Mutating a minibinder against a STAS domain protein

The target is a STAS domain-containing protein from a Verrucomicrobiota bacterium.

Target sequence: MKRAAQLRISEKIEGQDRILSFHGSADILSMPSVQALLSRYSREEIRLLLVDLSETEFINSPVWAVITLYARKQRDQSRVAIIGMSERIKGSFEMMGLQKELLTFPDIETARRELLQ

Starting binder sequence: HHHHEEEGEDGEEDEELRDRLMEMFDELEDRAEKVADKIERAGGDGGSEEDLREYNLLENIIYRILIALYVNDFDDTVERVERRMAAFNERFN

Computed backbone of the complex, before any changes:
């Protein structure tokens, strides 16, 4: 699907933690940008990656795959969680079975409380 | 692993399996676009529930293909994808 707003990624750096906020649509067109960021992160000592989807209009398989592969590859040294999914995205996430692969929390504060302790 | 030049058993077979996955990816992307267009044309009525399920099933298969292509794990993946595509086709075609 080639519609919806082009993805804009905001990055917040907090020591060994990263928060990526996706604005717009995360699809095949934006997948190289996401892959490049996560490739860079794999060469850094990232403790916690939070992917914030609260401003995300759409996300599908190419971007989910890149995030999942990062999470699998880094699982011994990093934690990855999805934050702030809309009800529509959450419905698709569950129908796709992604909850078996990716941790989710309603917000950043909850994720930090659960994962940094 | 073989020493002769032709093919290690994994090299040539993996290339064929990778090509097969790329073909399935292209087909499923095209079908997913058509289902998405159908959902938009329908305006979100009763047909959209089954169409949404069809769309999400296609996206799940595409997701698994992309994972396989990234990790170069083709043997079990091609078979599993083909089973999922057959089940999908039986339900939605």
């Amino acid at each position: 699907m080639k519609r919806a707003a082009q993805l804009r990624i905001s990055e917040k750096i907090e020591g060994q933690d990263r928060i990526l906020s996706f604005h717009g649509s995360a699809d095949i067109l934006s997948m190289p940008s996401v892959q490049a960021l996560l490739s860079r992160y794999s060469r850094e000592e990232i403790r916690l990656l939070l992917v914030d989807l609260s401003e995300t209009e759409f996300i599908n398989s190419p971007v989910w795959a890149v995030i999942t592969l990062y999470a699998r590859k880094q699982r011994d040294q990093s934690r990855v969680a999805i934050i702030g999914m809309s009800e529509r995205i959450k419905g698709s996430f569950e129908m796709m079975g992604l909850q078996k692969e990716l941790l989710t929390f309603p917000d950043i504060e909850t994720a930090r409380r659960e994962l940094l302790q | 692993h073989h020493h002769h030049e032709e093919e290690g058993e994994d090299g040539e077979e993996d290339e064929e399996l990778r090509d097969r996955l790329m073909e399935m990816f292209d087909e499923l992307e095209d079908r997913a676009e058509k289902v998405a267009d159908k959902i938009e044309r329908a305006g979100g009525d009763g047909g959209s529930e089954e169409d949404l399920r069809e769309y999400n099933l296609l996206e799940n298969i595409i997701y698994r293909i992309l994972i396989a292509l990234y990790v170069n794990d083709f043997d079990d993946t091609v078979e599993r994808v083909e089973r999922r595509m057959a089940a999908f086709n039986e339900r939605f075609n």

All structures and outcomes here are computed by a structure prediction model rather than measured, and real binding may differ.

Round 1 makes the mutation Glu40Ala in the binder's first helix, where the glutamate has no stable contact with the target. The variant ranks about level with the starting design. Alanine makes no lasting contact either, so removing the charge probably costs nothing in this pose. The starting design remains the current lead.

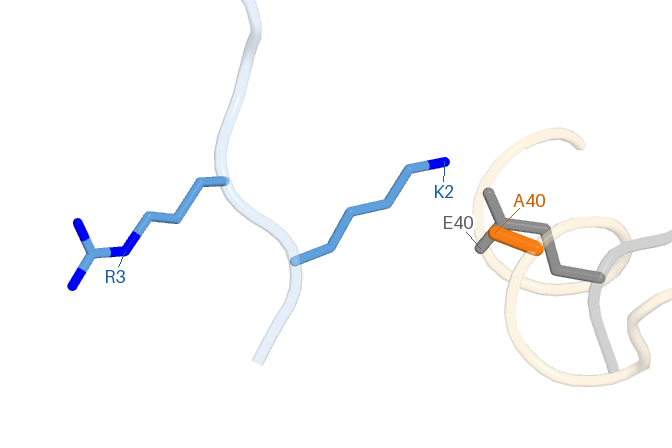
Binder mutation Glu40Ala near target Lys2 and Arg3, with the old side chain in gray, the new one in orange and target residues in blue. The close-ups each come from a single predicted structure, whose polar contacts are dashed; the discussion ignores those that don't recur across predictions.

Round 2 pairs Glu33Gln in the first helix with Ile62Tyr in the second. Glu33 has no regular partner on the target, while Ile62 rests against target Ser61. Predicted binding is reduced, and both mutations are dropped. The model cannot place this variant with confidence. A large aromatic ring may fit poorly where isoleucine meets the small serine, but the effects of the two mutations cannot be separated.

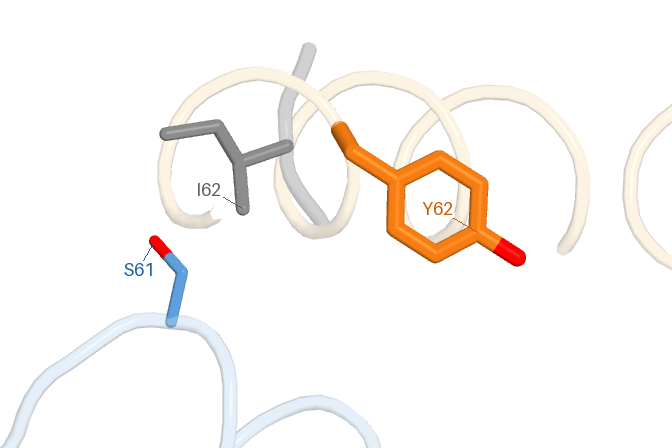
Binder mutation Ile62Tyr beside target Ser61.

Round 3 tests Glu59Arg in the second helix. Glu59 lies against target Asn60 and Met96 and hydrogen bonds with target Ser61, in a network involving both backbone and side-chain atoms. This variant scores far below the current lead and has no reliable pose. A carboxylate is well suited to accepting hydrogen bonds from a serine hydroxyl and a backbone amide. Arginine is longer, positive and a donor, so it probably cannot maintain that network.

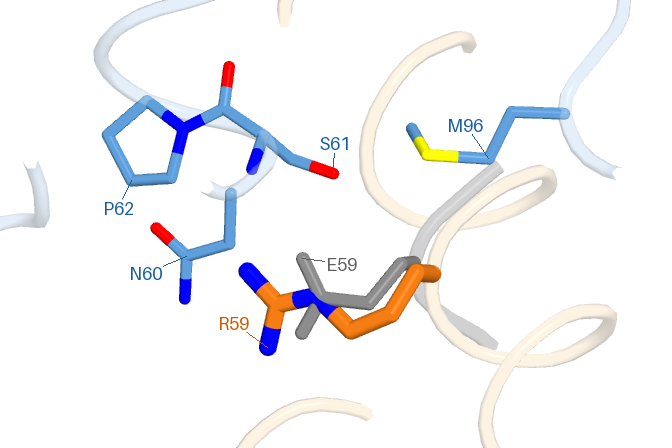
Binder mutation Glu59Arg, overlaid on the earlier design's pose, with target Asn60, Ser61, Pro62 and Met96.

In round 4 the mutation is Tyr55Lys, at a second-helix position whose ring lies against target Met1. It is predicted to be very damaging, and no dependable binding arrangement emerges. Lysine may be a poor substitute for a broad ring next to a nonpolar methionine, although that modest contact does not fully explain so large a loss.

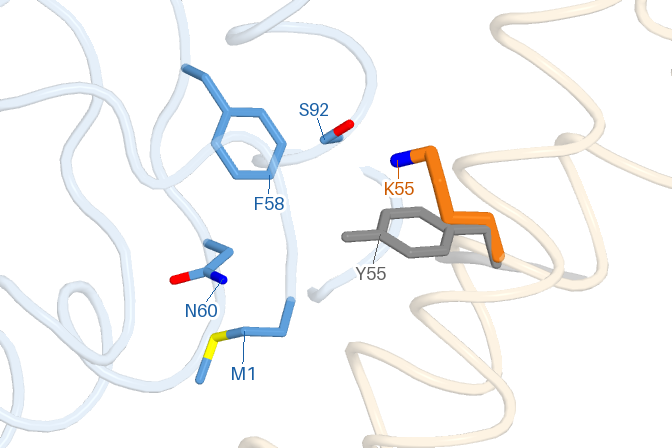
Binder mutation Tyr55Lys with target Met1, Phe58, Asn60 and Ser92.

Round 5 returns to binder Glu40, which has no persistent target contact, with Glu40Gln. Predicted binding is essentially unchanged. Glutamine also finds no partner, and together with the alanine result this suggests that neither charge nor length matters much here in the starting design. The current lead stays as it is.

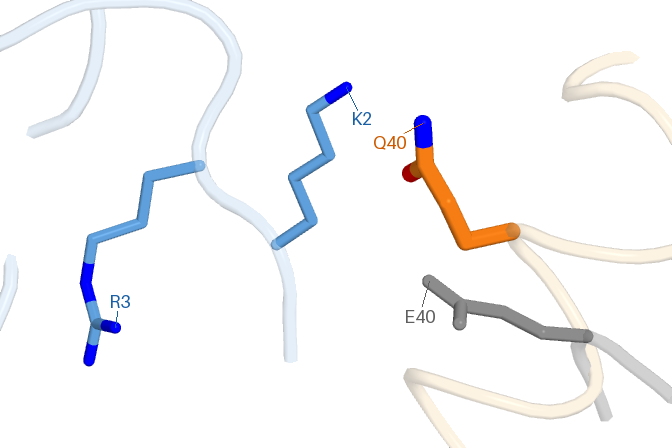
Binder mutation Glu40Gln near target Lys2 and Arg3.

Round 6 combines Tyr63Trp and Ile67Val, a turn apart on the second helix. Tyr63 nestles among target Trp64, Ala65, Thr68, Met96 and Leu98 and hydrogen bonds to Thr68, while Ile67 touches target Ala65 and Leu69. The pair ranks far worse than the current lead, and its placement on the target is uncertain. Tryptophan is bulkier than tyrosine and lacks its hydroxyl, and valine has less reach than isoleucine. Either could spoil the fit against this mostly nonpolar surface.

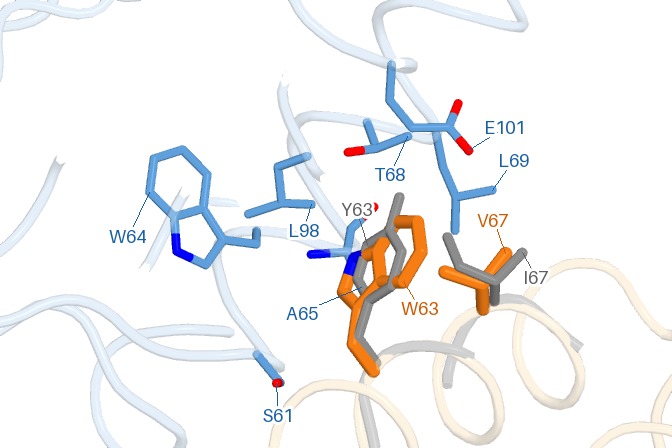
Binder mutations Tyr63Trp and Ile67Val, overlaid on the earlier design's pose, with target Ser61, Trp64, Ala65, Thr68, Leu69, Leu98 and Glu101.

Round 7 brings together Tyr55His and Glu59Pro, replacing the ring that touches target Met1 and the glutamate that hydrogen bonds with target Ser61. Predicted binding is greatly reduced, with no trustworthy pose. Proline lacks the carboxylate and tends to disrupt a helix, while histidine offers a smaller, more polar ring. Both are plausible causes, and this round does not distinguish them.

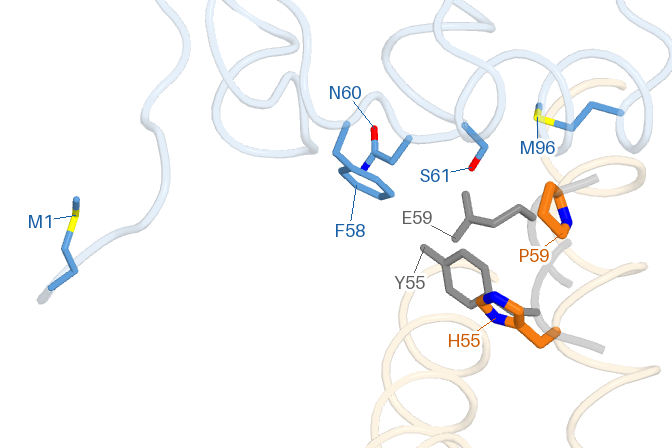
Binder mutations Glu59Pro and Tyr55His with target Met1, Phe58, Asn60, Ser61 and Met96.

Round 8 tries Glu33Phe, at a first-helix position with no stable target contact. The mutation is predicted to be tolerated, with about the same rank as the current lead, and is not carried forward. The new ring does not settle against the target. Such tolerance hints that Ile62Tyr was the more harmful half of round 2, though it has not been tested alone.

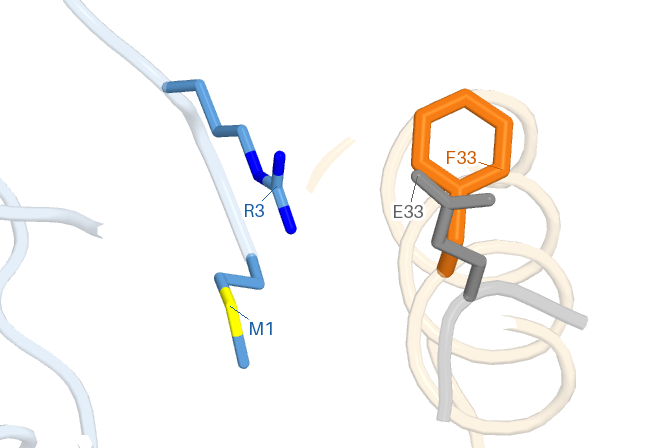
Binder mutation Glu33Phe near target Met1 and Arg3.

Round 9 makes Tyr63Val by itself, changing the residue that sits between target Trp64, Met96 and Leu98 and hydrogen bonds to target Thr68. The variant scores far below the current lead, and the model finds no convincing pose. Valine is nonpolar but short, so it probably leaves the site underfilled as well as giving up the hydrogen bond.

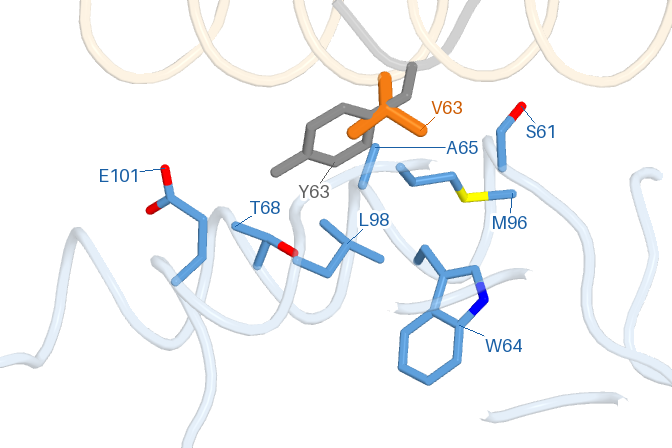
Binder mutation Tyr63Val with target Ser61, Trp64, Ala65, Thr68, Met96, Leu98 and Glu101.

Round 10 replaces the same tyrosine, with its nonpolar contacts and its bond to target Thr68, through Tyr63Lys. This ranks far worse and again cannot be placed reliably. Lysine has length, but it brings a charge and a flexible chain to a largely hydrophobic site. The variants at this position suggest a need for tyrosine's particular combination of a flat ring and a terminal hydroxyl.

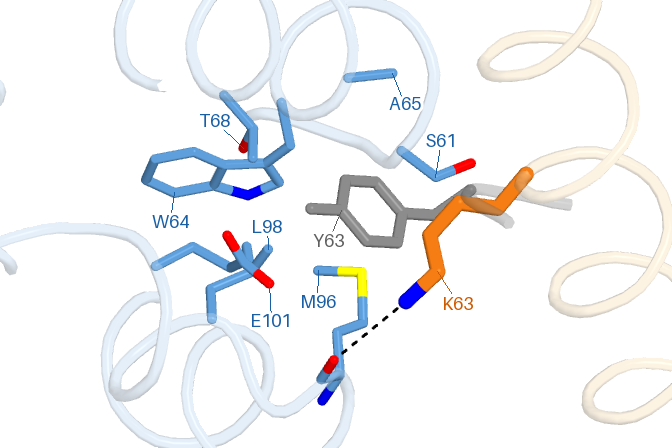
Binder mutation Tyr63Lys with target Ser61, Trp64, Ala65, Thr68, Met96, Leu98 and Glu101.

Round 11 tests Tyr70Met further along the second helix, where the tyrosine leans on target Val66 and Leu69. Predicted binding is improved, and this variant becomes the current lead. Met70 keeps the contact with Leu69 and exchanges Val66 for target Met31 and Ala65. The neighbouring binder Val71 now reaches target Leu69 too. A slender, flexible side chain probably follows this hydrophobic patch more closely than a rigid ring can.

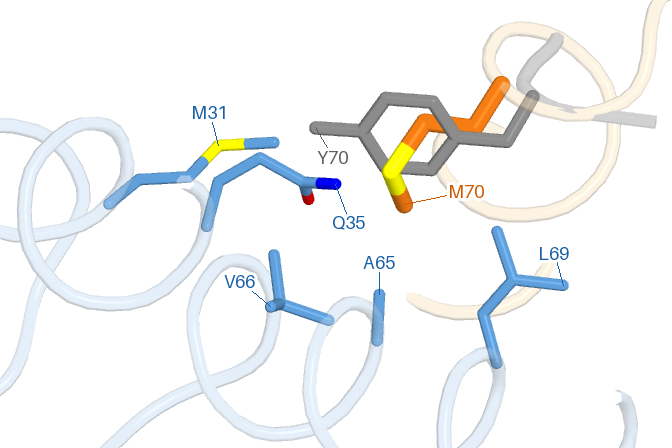
Binder mutation Tyr70Met with target Met31, Gln35, Ala65, Val66 and Leu69.

Round 12 adds Glu59Ser and Tyr63Lys to the current lead. Glu59 still touches target Asn60 and hydrogen bonds with Ser61, and Tyr63 still occupies its site beside target Thr68. The combination is predicted to be severely damaging and yields no credible pose. Tyr63Lys already caused a large loss by itself, so little can be learned about serine at position 59.

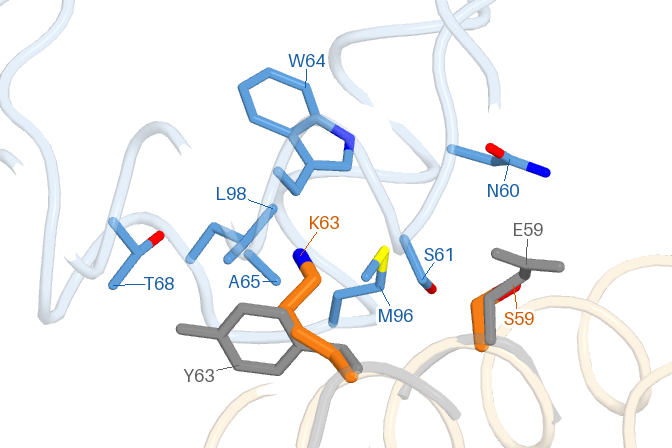
Binder mutations Tyr63Lys and Glu59Ser, overlaid on the earlier design's pose, with target Asn60, Ser61, Trp64, Ala65, Thr68, Met96 and Leu98.

Round 13 makes Asn56Thr in the second helix. The asparagine hydrogen bonds to target Ser92 and lies against both Ser92 and Met95. The variant scores below the current lead and is set aside. Threonine retains only the Met95 contact, and binder Asn60 also loses its hydrogen bond to the backbone of target Met96. The shorter, branched side chain probably cannot reach Ser92 as the amide does.

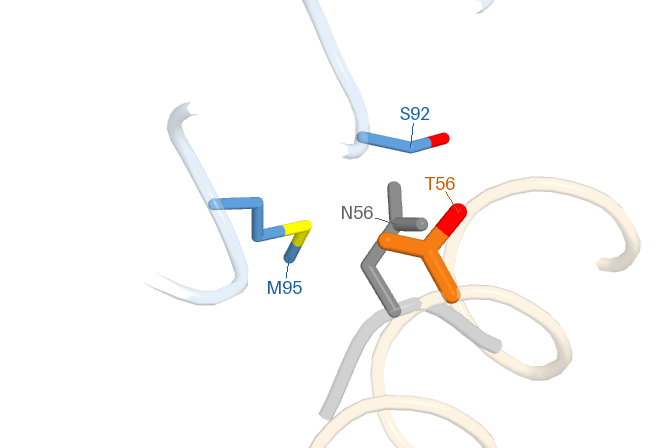
Binder mutation Asn56Thr with target Ser92 and Met95.

Round 14 tries Met70Ile, changing the methionine that touches target Met31, Ala65 and Leu69. It ranks worse, so methionine stays. Isoleucine still meets Met31 and Leu69 but no longer Ala65. Since both residues are hydrophobic, the difference is probably one of shape, with the unbranched chain adapting better than either a branched residue or the original ring.

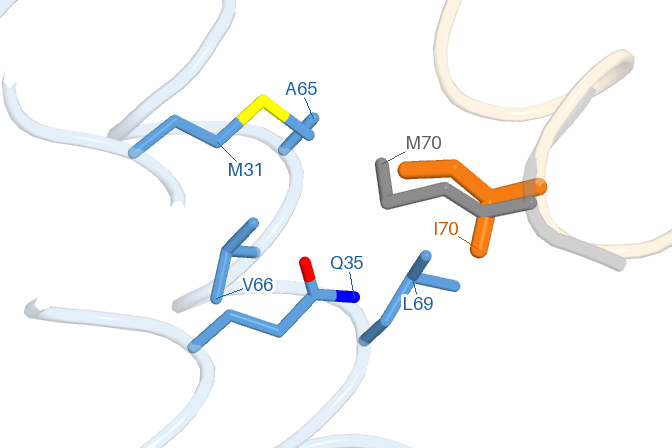
Binder mutation Met70Ile with target Met31, Gln35, Ala65, Val66 and Leu69.

Round 15 combines Glu59Arg with Met70Lys, altering the hydrogen-bonding partner of target Ser61 and the residue on the patch around target Leu69. Predicted binding is sharply reduced, and the pose is unreliable. A charged lysine is unlikely to suit that nonpolar patch, but Glu59Arg was very damaging alone and could account for the whole result.

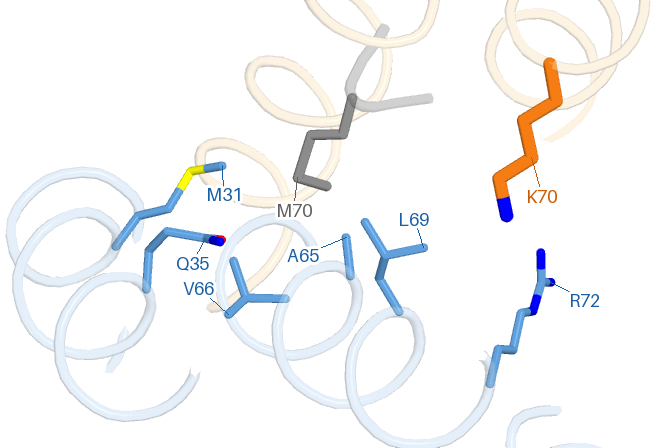
Binder mutation Met70Lys, overlaid on the earlier design's pose, with target Met31, Gln35, Ala65, Val66, Leu69 and Arg72.

Round 16 tests Asn60Arg in the binder's second helix. This asparagine touches target Met96 and hydrogen bonds to its backbone. The mutation is predicted to be advantageous and joins Met70 in the current lead. Arg60 stays against Met96 without the hydrogen bond, and binder Met70 loses touch with target Met31. Meanwhile the first helix engages target Arg3, which lies against binder Ala36 and forms salt bridges with binder Asp37 and Glu40. The gain may come from these distant contacts, although how the arginine brings them about is unclear.

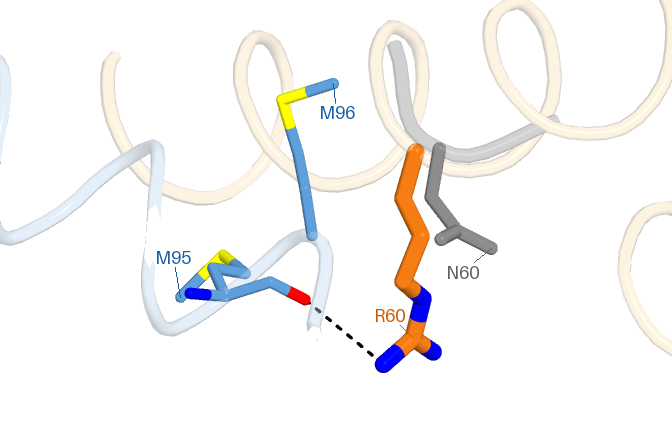
Binder mutation Asn60Arg with target Met95 and Met96.

Round 17 pairs Glu15Arg in the first helix with Arg53Val in the second. Glu15 has no lasting target contact, and Arg53 rests on target Met95. The variant scores above the current lead and replaces it, so both mutations are carried forward. Arg15 has no stable partner either, while Val53 keeps the Met95 contact. Binder Met70 regains target Met31, and binder Leu57 loses its contact with Met95. A compact nonpolar residue may suit the methionine better than a long charged one, but neither mutation can be credited alone.

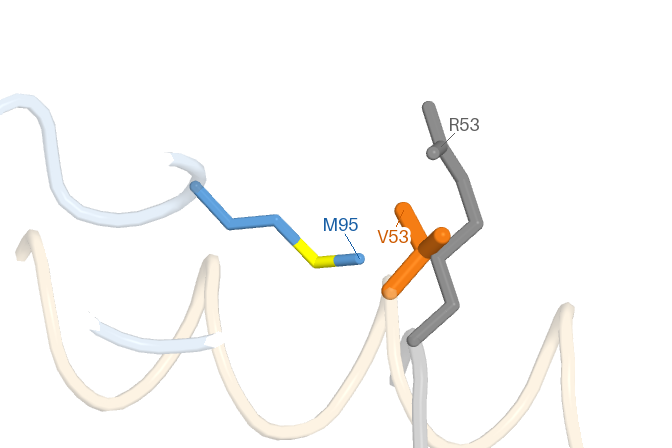
Binder mutation Arg53Val beside target Met95.

Round 18 makes Asp30Ala, at a first-helix position with no consistent target contact. It ranks worse than the current lead and is not kept. Alanine makes no stable contact either, yet the binder adopts a different pose. Local contacts do not explain this result.

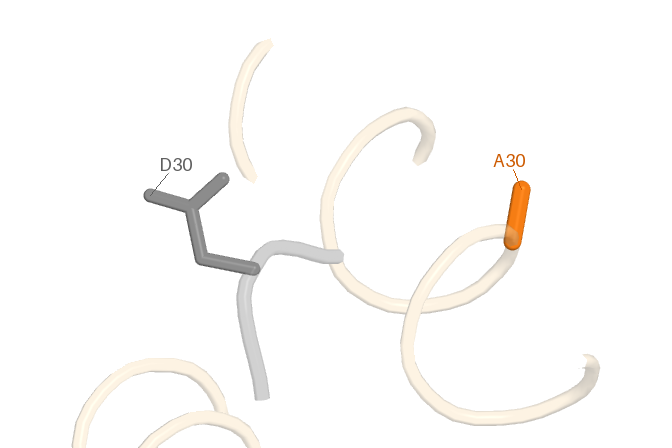
Binder mutation Asp30Ala, with the earlier binder overlaid on the new pose and no target residue near enough to be drawn.

The best design overall is the one from round 17, carrying Glu15Arg, Arg53Val, Asn60Arg and Tyr70Met. It ranks far better than the starting design, and its interface is predicted with confidence.

Final binder sequence: HHHHEEEGEDGEEDRELRDRLMEMFDELEDRAEKVADKIERAGGDGGSEEDLVEYNLLERIIYRILIALMVNDFDDTVERVERRMAAFNERFN

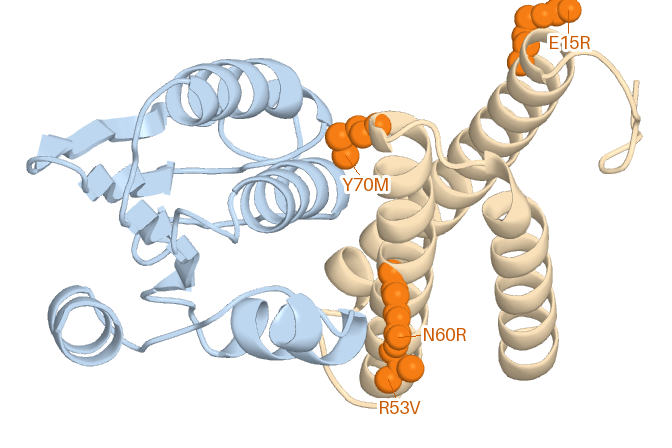
The whole final complex, with the target in pale blue, the binder in pale orange and the side chains that differ from the start as orange spheres.

For this target, the predictions favor a binder helix that combines well-placed hydrogen bonds with closely fitted nonpolar side chains. At its centre they favor glutamate at binder position 59, bonding with target Ser61, and tyrosine at 63, filling the site among target Trp64, Ala65, Met96 and Leu98 while bonding to Thr68. Every variant that changes either residue scores far lower. Asparagine at 56 is preferred to threonine beside target Ser92, and tyrosine at 55 to lysine, even though Tyr55 is not among the final design's contacts.

Around that centre, the favored side chains are mostly aliphatic. Binder Ile62 and Leu66 lie against target Ser61, Ile67 against Ala65 and Val71 against Leu69. Position 70 does best with a flexible methionine spanning target Met31, Ala65 and Leu69. Valine at 53 meets target Met95, though its benefit is seen only together with Arg15. Arginine at 60 is favored against target Met96, despite lying near the like charge of target Lys100. Binder Glu40, dispensable at the start, ends up in a salt bridge with target Arg3 and has not been retested in that role.

The predictions argue against positive charge at binder positions 55, 59 and 63, a small side chain at 63, and a branched or bulky aromatic residue at 70. They also suggest caution away from the interface, since replacing binder Asp30 with alanine changes the pose and reduces predicted binding.